Student: The target is the SXP/RAL-2 family protein Ani s 5-like cation-binding domain-containing protein from Toxocara canis.

Its sequence is: MRTLIGIAVLASAIIAAPQQPSGVMTFDLMKPVVANLEPLMPKFLQEATPEARKQFWEIICNKEATIEQTQQKLQEWATQQGDDVQKDFQNAGAKIKEMIATLTTTIEQSSLSQAAKDAFKKLGEIAANDNQTFVQQMQQLADYMKTVPEDVRKEMQQFVHALVKSAVGKALNN

The starting nanobody is: QVQLVESGGGLVQAGGSLRLSCAASGSDLEFLRMGWYRQAPGKQRELVAAIYLSGIIKYADSVKGRFTLSRDNAKNTVYLQMNSLKPEDTAVYYCNVAILQPYWGQGTQVTVSS

Computed backbone of the complex, before any changes:
Amino acid sequence: MRTLIGIAVLASAIIAAPQQPSGVMTFDLMKPVVANLEPLMPKFLQEATPEARKQFWEIICNKEATIEQTQQKLQEWATQQGDDVQKDFQNAGAKIKEMIATLTTTIEQSSLSQAAKDAFKKLGEIAANDNQTFVQQMQQLADYMKTVPEDVRKEMQQFVHALVKSAVGKALNN
Amino acid sequence: QVQLVESGGGLVQAGGSLRLSCAASGSDLEFLRMGWYRQAPGKQRELVAAIYLSGIIKYADSVKGRFTLSRDNAKNTVYLQMNSLKPEDTAVYYCNVAILQPYWGQGTQVTVSS
């Protein structure tokens, strides 16, 4: 449960960061990019002071922390903010939990082969381990995907592509 | 909008053969699953055969060894070769393709007489 909040917040930060033109990305390079993309960040970060945003990014960019430790620091960080930031931080977490439940249901009810459904389930199991760092999680996810047969990977990739296309279409119509 | 063009149904005597064809168009995404379902009078619609994007093919037990599903990826077309037909195979056969949601053909009647 807490792992999903940390992953989704990190995913939001990564989405805001990938516009670096050289293709080289470090924590130092990410900070200026994130600061300049204020309208694209989550509502609770838009409401936070610049110093609170800096602290938030330092917490999630700590490569040495486990996901569980990062989640604990983010909860402590949120309690130090004003009521609006704290409320919207918790709301963002609740929305991410709902999105993961919806995604799980969507996969189970999909027209994917059973092999592809099983592979997504394994990815979810790897992602649920809070006792690893984000770097370790990324490596384990990548290592697992290498074991998935290429044709099953293509099926999984097409499904994700369709989901992203659908989500972008909904966002543009709102 | 996904469009399905079905062909190949009809009346055939027991022991005969038919080949069903379904061409899908109107999507810029590849289909995750393509195949055929059937519905006999008074029965629920059931899977006959499906091919997944991975190439995995699934058959209903009642048609294994008699029916063969194949796909032409260049034409987005799936074929069902039905051999050794039995009166029990009499049904409306529906083409089915899917991405996030399923799309259904209008159905084609297959009637196997004794």
């Amino acid at each position: 449960m807490r792992t999903l909040i940390g992953i989704a917040v990190l995913a939001s930060a990564i989405i805001a960061a990938p516009q670096q033109p050289s293709g080289v990305m470090t924590f130092d390079l990410m900070k200026p990019v994130v600061a300049n993309l204020e309208p694209l960040m989550p509502k609770f970060l838009q409401e936070a002071t610049p110093e609170a945003r800096k602290q938030f990014w330092e917490i999630i960019c700590n490569k040495e922390a486990t996901i569980e430790q990062t989640q604990q620091k983010l909860q402590e960080w949120a309690t130090q903010q004003g009521d609006d930031v704290q409320k919207d931080f918790q709301n963002a977490g609740a929305k991410i939990k709902e999105m993961i439940a919806t995604l799980t249901t969507t996969i189970e009810q999909s027209s994917l082969s059973q092999a592809a459904k099983d592979a997504f389930k394994k990815l979810g199991e790897i992602a649920a381990n809070d006792n690893q760092t984000f770097v370790q999680q990324m490596q384990q996810l990548a290592d697992y995907m290498k074991t998935v047969p290429e044709d099953v990977r293509k099926e999984m990739q097409q499904f994700v592509h369709a989901l992203v296309k659908s989500a972008v279409g909904k966002a543009l119509n709102n | 909008q996904v469009q399905l063009v079905e062909s190949g149904g009809g009346l055939v005597q027991a022991g005969g053969s038919l080949r069903l064809s379904c061409a899908a168009s109107g999507s810029d995404l590849e289909f995750l699953r393509m195949g055929w379902y059937r519905q006999a009078p008074g029965k629920q619609r059931e899977l006959v055969a499906a091919i997944y994007l991975s190439g995995i093919i699934k058959y209903a037990d009642s048609v294994k060894g008699r029916f063969t599903l194949s796909r032409d990826n260049a034409k987005n077309t799936v074929y069902l070769q039905m051999n050794s037909l039995k009166p029990e195979d009499t049904a409306v056969y529906y083409c089915n393709v899917a991405i996030l949601q399923p799309y259904w053909g209008q159905g084609t009647q297959v009637t196997v007489s004794s």

Tutor: Every structure and binding effect we discuss is a computed prediction, not an experimental measurement.

Student: Numbering sequentially along each chain, true or false: Leu29Glu in the nanobody strengthens binding to the target.

Tutor: True, predicted binding improves. In the binder's CDR1 loop, Leu29 rests against target Ala162, whereas glutamate forms a salt bridge with target Lys165. Pairing with that positive charge is probably worth more than the small hydrophobic contact. This design becomes the running best.

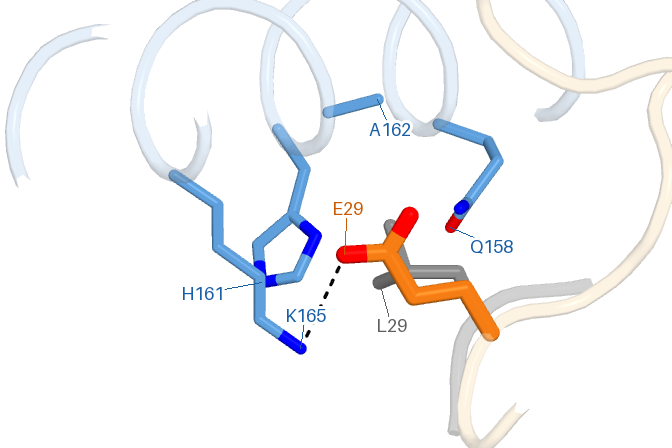
Leu29Glu beside target Ala162 and Lys165, with the old side chain gray, the new one orange and target residues blue. Dashes in these pictures mark polar contacts in a single prediction; a bond that most other predictions lack is treated as absent in the text.

Student: What does Arg33His/Tyr52His do to binding?

Tutor: It greatly weakens predicted binding. Arg33 in CDR1 touches and hydrogen-bonds to target Ser111, while Tyr52 in CDR2 lies against target Leu112 and Ser113. With both histidines, the nanobody has no reliable placement. The shorter side chains may not reach this target loop, though their effects can't be separated.

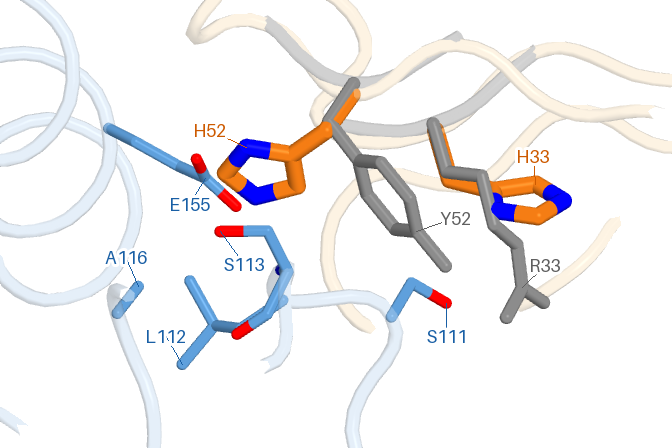
Arg33His/Tyr52His overlaid on the earlier pose, near target Ser111, Leu112 and Ser113.

Student: Does Leu32Pro compromise recognition of the target?

Tutor: Yes, modelled recognition suffers badly. Leu32 in CDR1 nestles against target Leu112, Gln158 and Phe159, a largely hydrophobic patch. Proline leaves the binding arrangement uncertain, perhaps because its ring fills less space and constrains the loop's backbone.

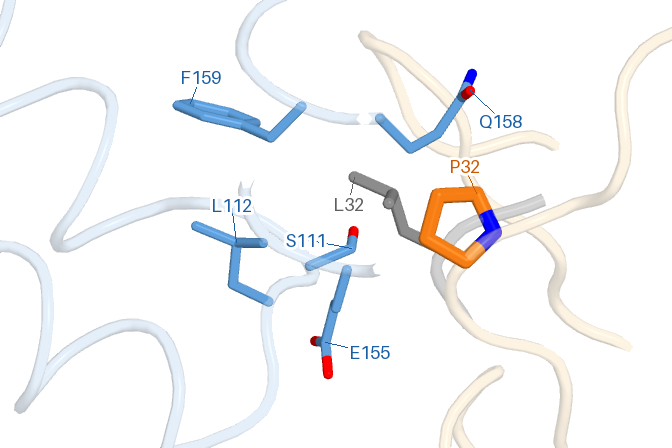
Leu32Pro overlaid on the earlier pose, near target Leu112, Gln158 and Phe159.

Student: Is Tyr52His/Ile99Asn an upgrade over the running best for binding?

Tutor: No, it's a large predicted downgrade, with no convincing complex. Ile99 in CDR3 only grazes target Ser111 and Ala162, so losing the tyrosine's fit against target Leu112 and Ser113 is a tempting explanation. However, the isoleucine could also support its own loop.

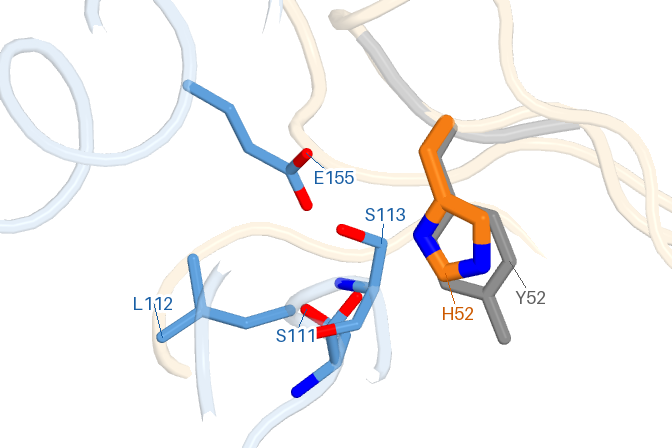
Tyr52His with target Ser111, Leu112 and Ser113.

Student: True or false: Leu100Tyr strengthens binding.

Tutor: False; binding is expected to get much weaker. Leu100 in CDR3 meets target Phe159, Ala162 and Leu163, a nonpolar helix surface well suited to leucine. The tyrosine design can't be placed with confidence, suggesting that a bulkier ring with a polar tip fits poorly there.

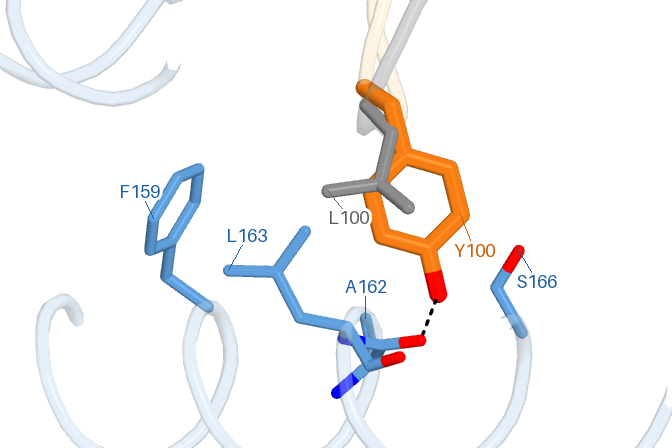
Leu100Tyr with target Phe159, Ala162 and Leu163.

Student: What does Ser54Asp do to binding?

Tutor: It sharply weakens computed binding. Ser54 in CDR2 sits against target Asp151 and Glu155, hydrogen-bonding to the latter. Aspartate's contacts are unresolved, but it would replace a hydrogen-bond donor with a negative charge beside two acids, making repulsion likely.

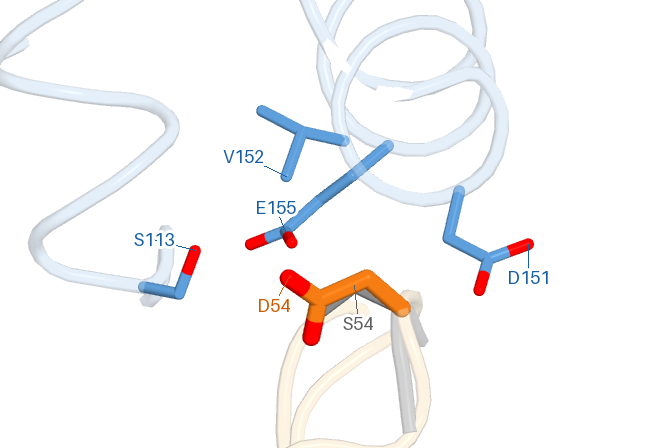
Ser54Asp overlaid on the earlier pose, near target Asp151 and Glu155.

Student: Does Asp28Ala/Leu53Trp compromise recognition?

Tutor: Yes, severely, according to the prediction. Asp28 in CDR1 forms a salt bridge with target Lys165, and Leu53 in CDR2 leans on target Glu155 and Gln158. No trustworthy arrangement emerges afterward. Alanine can't keep the bridge, and tryptophan may crowd the helix; either could be responsible.

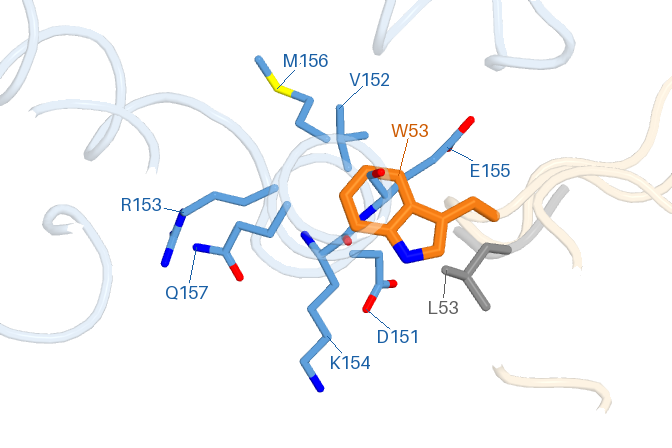
Leu53Trp overlaid on the earlier pose, near target Asp151, Lys154 and Glu155.

Student: Is Arg33Asp an upgrade over the running best?

Tutor: No, it's a steep downgrade in predicted binding. Binder Arg33 reaches target Ser111 with a hydrogen bond, while the aspartate design has no clear placement. As with histidine, lost reach may matter, and the reversed charge could add to the cost.

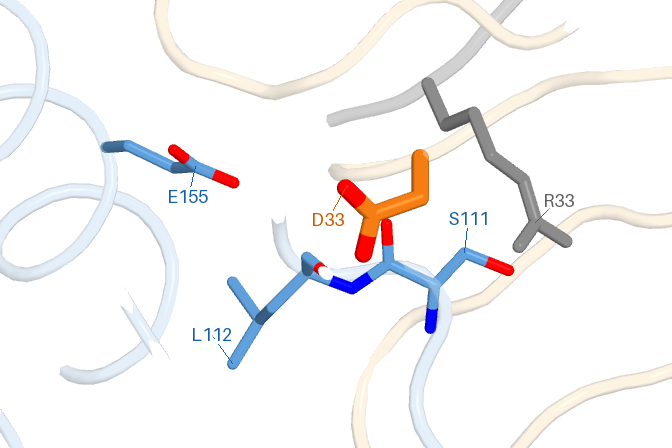
Arg33Asp with target Ser111, Leu112 and Glu155.

Student: True or false: Leu53Ala strengthens binding.

Tutor: False; modelled binding gets far weaker, and the complex becomes uncertain. Leucine's partners, target Glu155 and Gln158, have polar tips, but their carbon stems offer a surface for hydrophobic contact. Alanine is probably too small to cover it.

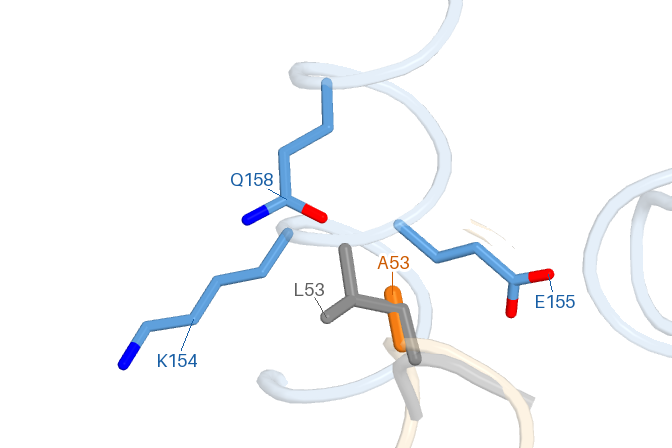
Leu53Ala with target Lys154, Glu155 and Gln158.

Student: What does Tyr52Asp/Leu53Val do to binding?

Tutor: It weakens predicted binding drastically, leaving no dependable contacts to inspect. Aspartate removes the ring that lies against target Leu112 and Ser113, and valine shortens the side chain facing target Glu155 and Gln158. Both plausibly cost packing, in unknown shares.

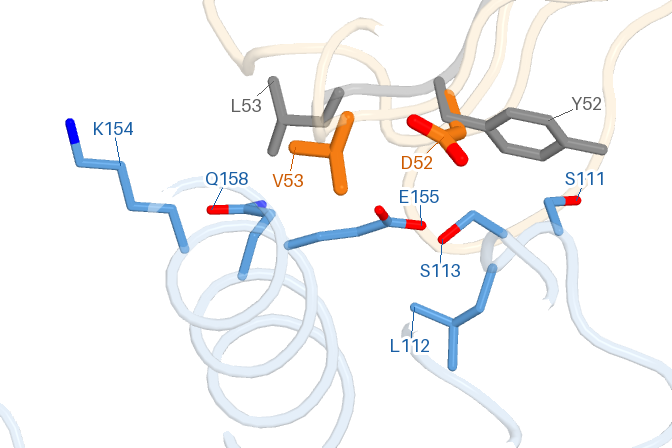
Tyr52Asp/Leu53Val overlaid on the earlier pose, near target Leu112, Ser113, Glu155 and Gln158.

Student: Does Leu32Met/Leu53Asn compromise recognition?

Tutor: Yes, computed recognition is far poorer, without a well-defined binding mode. Flexible methionine may fit target Leu112 and Phe159 less snugly than leucine, while polar asparagine may not suit the stems of target Glu155 and Gln158. Since binder position 53 is sensitive by itself, this says little about methionine.

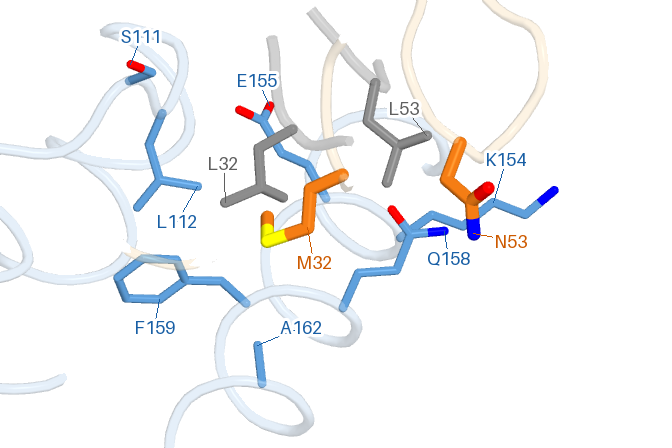
Leu32Met/Leu53Asn with target Leu112, Glu155, Gln158 and Phe159.

Student: Is Gly55Asn an upgrade over the running best, which still carries only Leu29Glu?

Tutor: Yes, it's a predicted upgrade. Gly55 in CDR2 has no consistent target contact, but asparagine hydrogen-bonds to target Asp151. Its neutral amide can donate to that acid without bringing another negative charge, which likely explains the gain. Gly55Asn joins Leu29Glu in the running best.

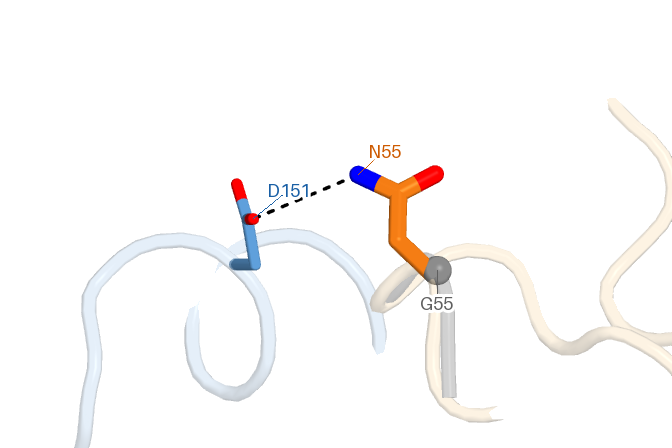
Gly55Asn with target Asp151.

Student: True or false: Tyr52Arg strengthens binding.

Tutor: False; expected binding falls steeply, and the nanobody's position becomes unclear. Here binder Tyr52 changes alone, so the loss belongs to this substitution. Its broad ring seems to suit target Leu112 and Ser113 better than a flexible, charged chain does. The histidine and aspartate designs also fit a preference for tyrosine.

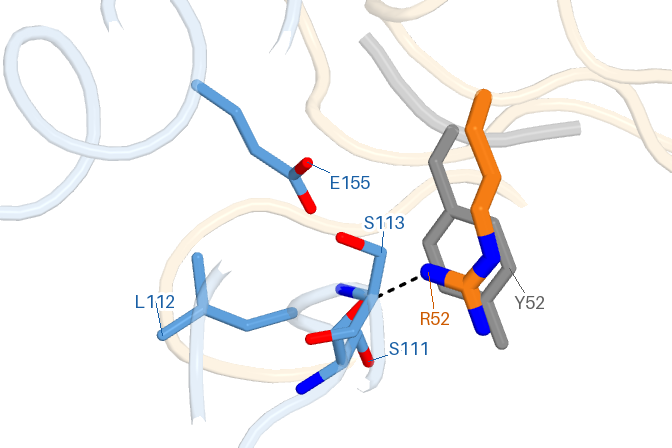
Tyr52Arg with target Leu112, Ser113 and Glu155.

Student: What does Glu30Gln do to binding?

Tutor: Nothing notable; predicted binding holds steady. Glu30 in CDR1 forms a salt bridge with target Lys154, whereas neutral glutamine rests against target Gln158. The new contact may compensate, or the bridge may contribute little. The running best keeps Glu30.

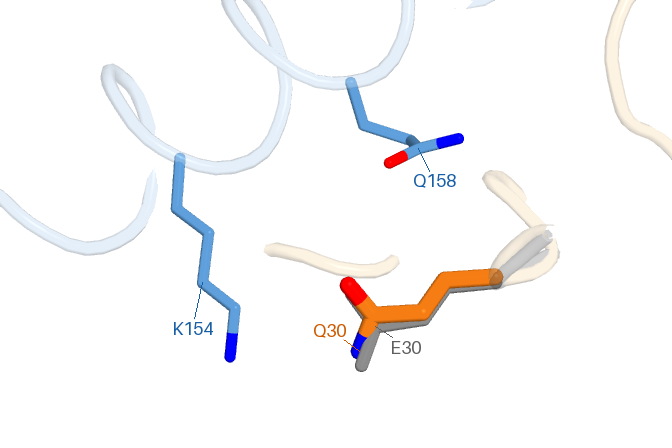
Glu30Gln with target Lys154 and Gln158.

Student: Does Leu32Ile/Lys58Asp compromise recognition?

Tutor: No, modelled recognition improves, and both substitutions are kept. Binder Ile32 retains leucine's contacts with target Leu112, Gln158 and Phe159, and adds target Ser111 and Glu155. Binder Ser54 also gains a backbone hydrogen bond to target Glu155. Position 58 in CDR2 makes no lasting target contact as lysine or aspartate. Isoleucine's different branching may improve the fit, but neither substitution appears alone, so the credit can't be assigned.

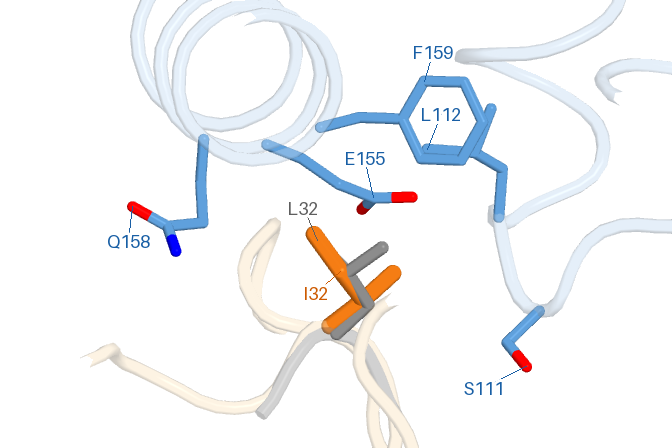
Leu32Ile with target Ser111, Leu112, Glu155, Gln158 and Phe159.

Student: Which design is best overall?

Tutor: The one carrying Leu29Glu/Leu32Ile/Gly55Asn/Lys58Asp. It is predicted to bind far better than the starting nanobody, though confidence in its interface is moderate.

Its sequence is: QVQLVESGGGLVQAGGSLRLSCAASGSDEEFIRMGWYRQAPGKQRELVAAIYLSNIIDYADSVKGRFTLSRDNAKNTVYLQMNSLKPEDTAVYYCNVAILQPYWGQGTQVTVSS

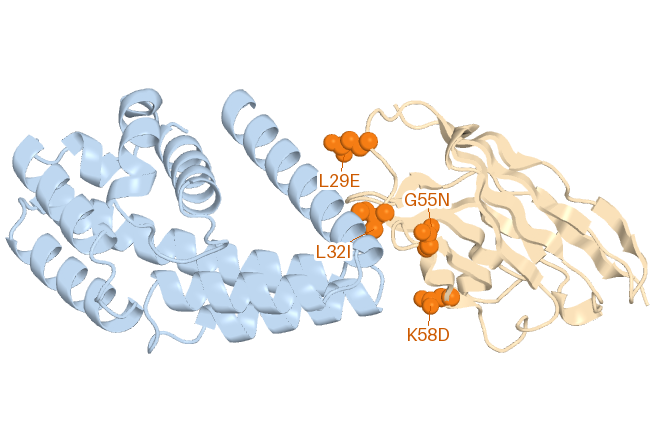
The whole final complex, with the target pale blue, the binder pale orange and side chains that differ from the start as orange spheres.

Student: What does this target want from a binder?

Tutor: The predictions favor closely fitted hydrophobic and aromatic side chains. Binder Ile32 meets target Leu112 and Phe159, binder Leu100 covers target Phe159, Ala162 and Leu163, and binder Leu53 lies along target Lys154, Glu155 and Gln158. The binder's aromatic Tyr52 and long Arg33 engage the target loop from Ser111 to Ser113.

Around these, they favor matched polar groups: an acid at binder position 29 for target Lys165, and neutral hydrogen-bond donors at binder positions 54 and 55 for target Glu155 and Asp151. Binder position 30 accepts glutamate or glutamine.

In the binder, they argue against aspartate at 33 or 54, proline at 32, arginine at 52, alanine at 53 and tyrosine at 100.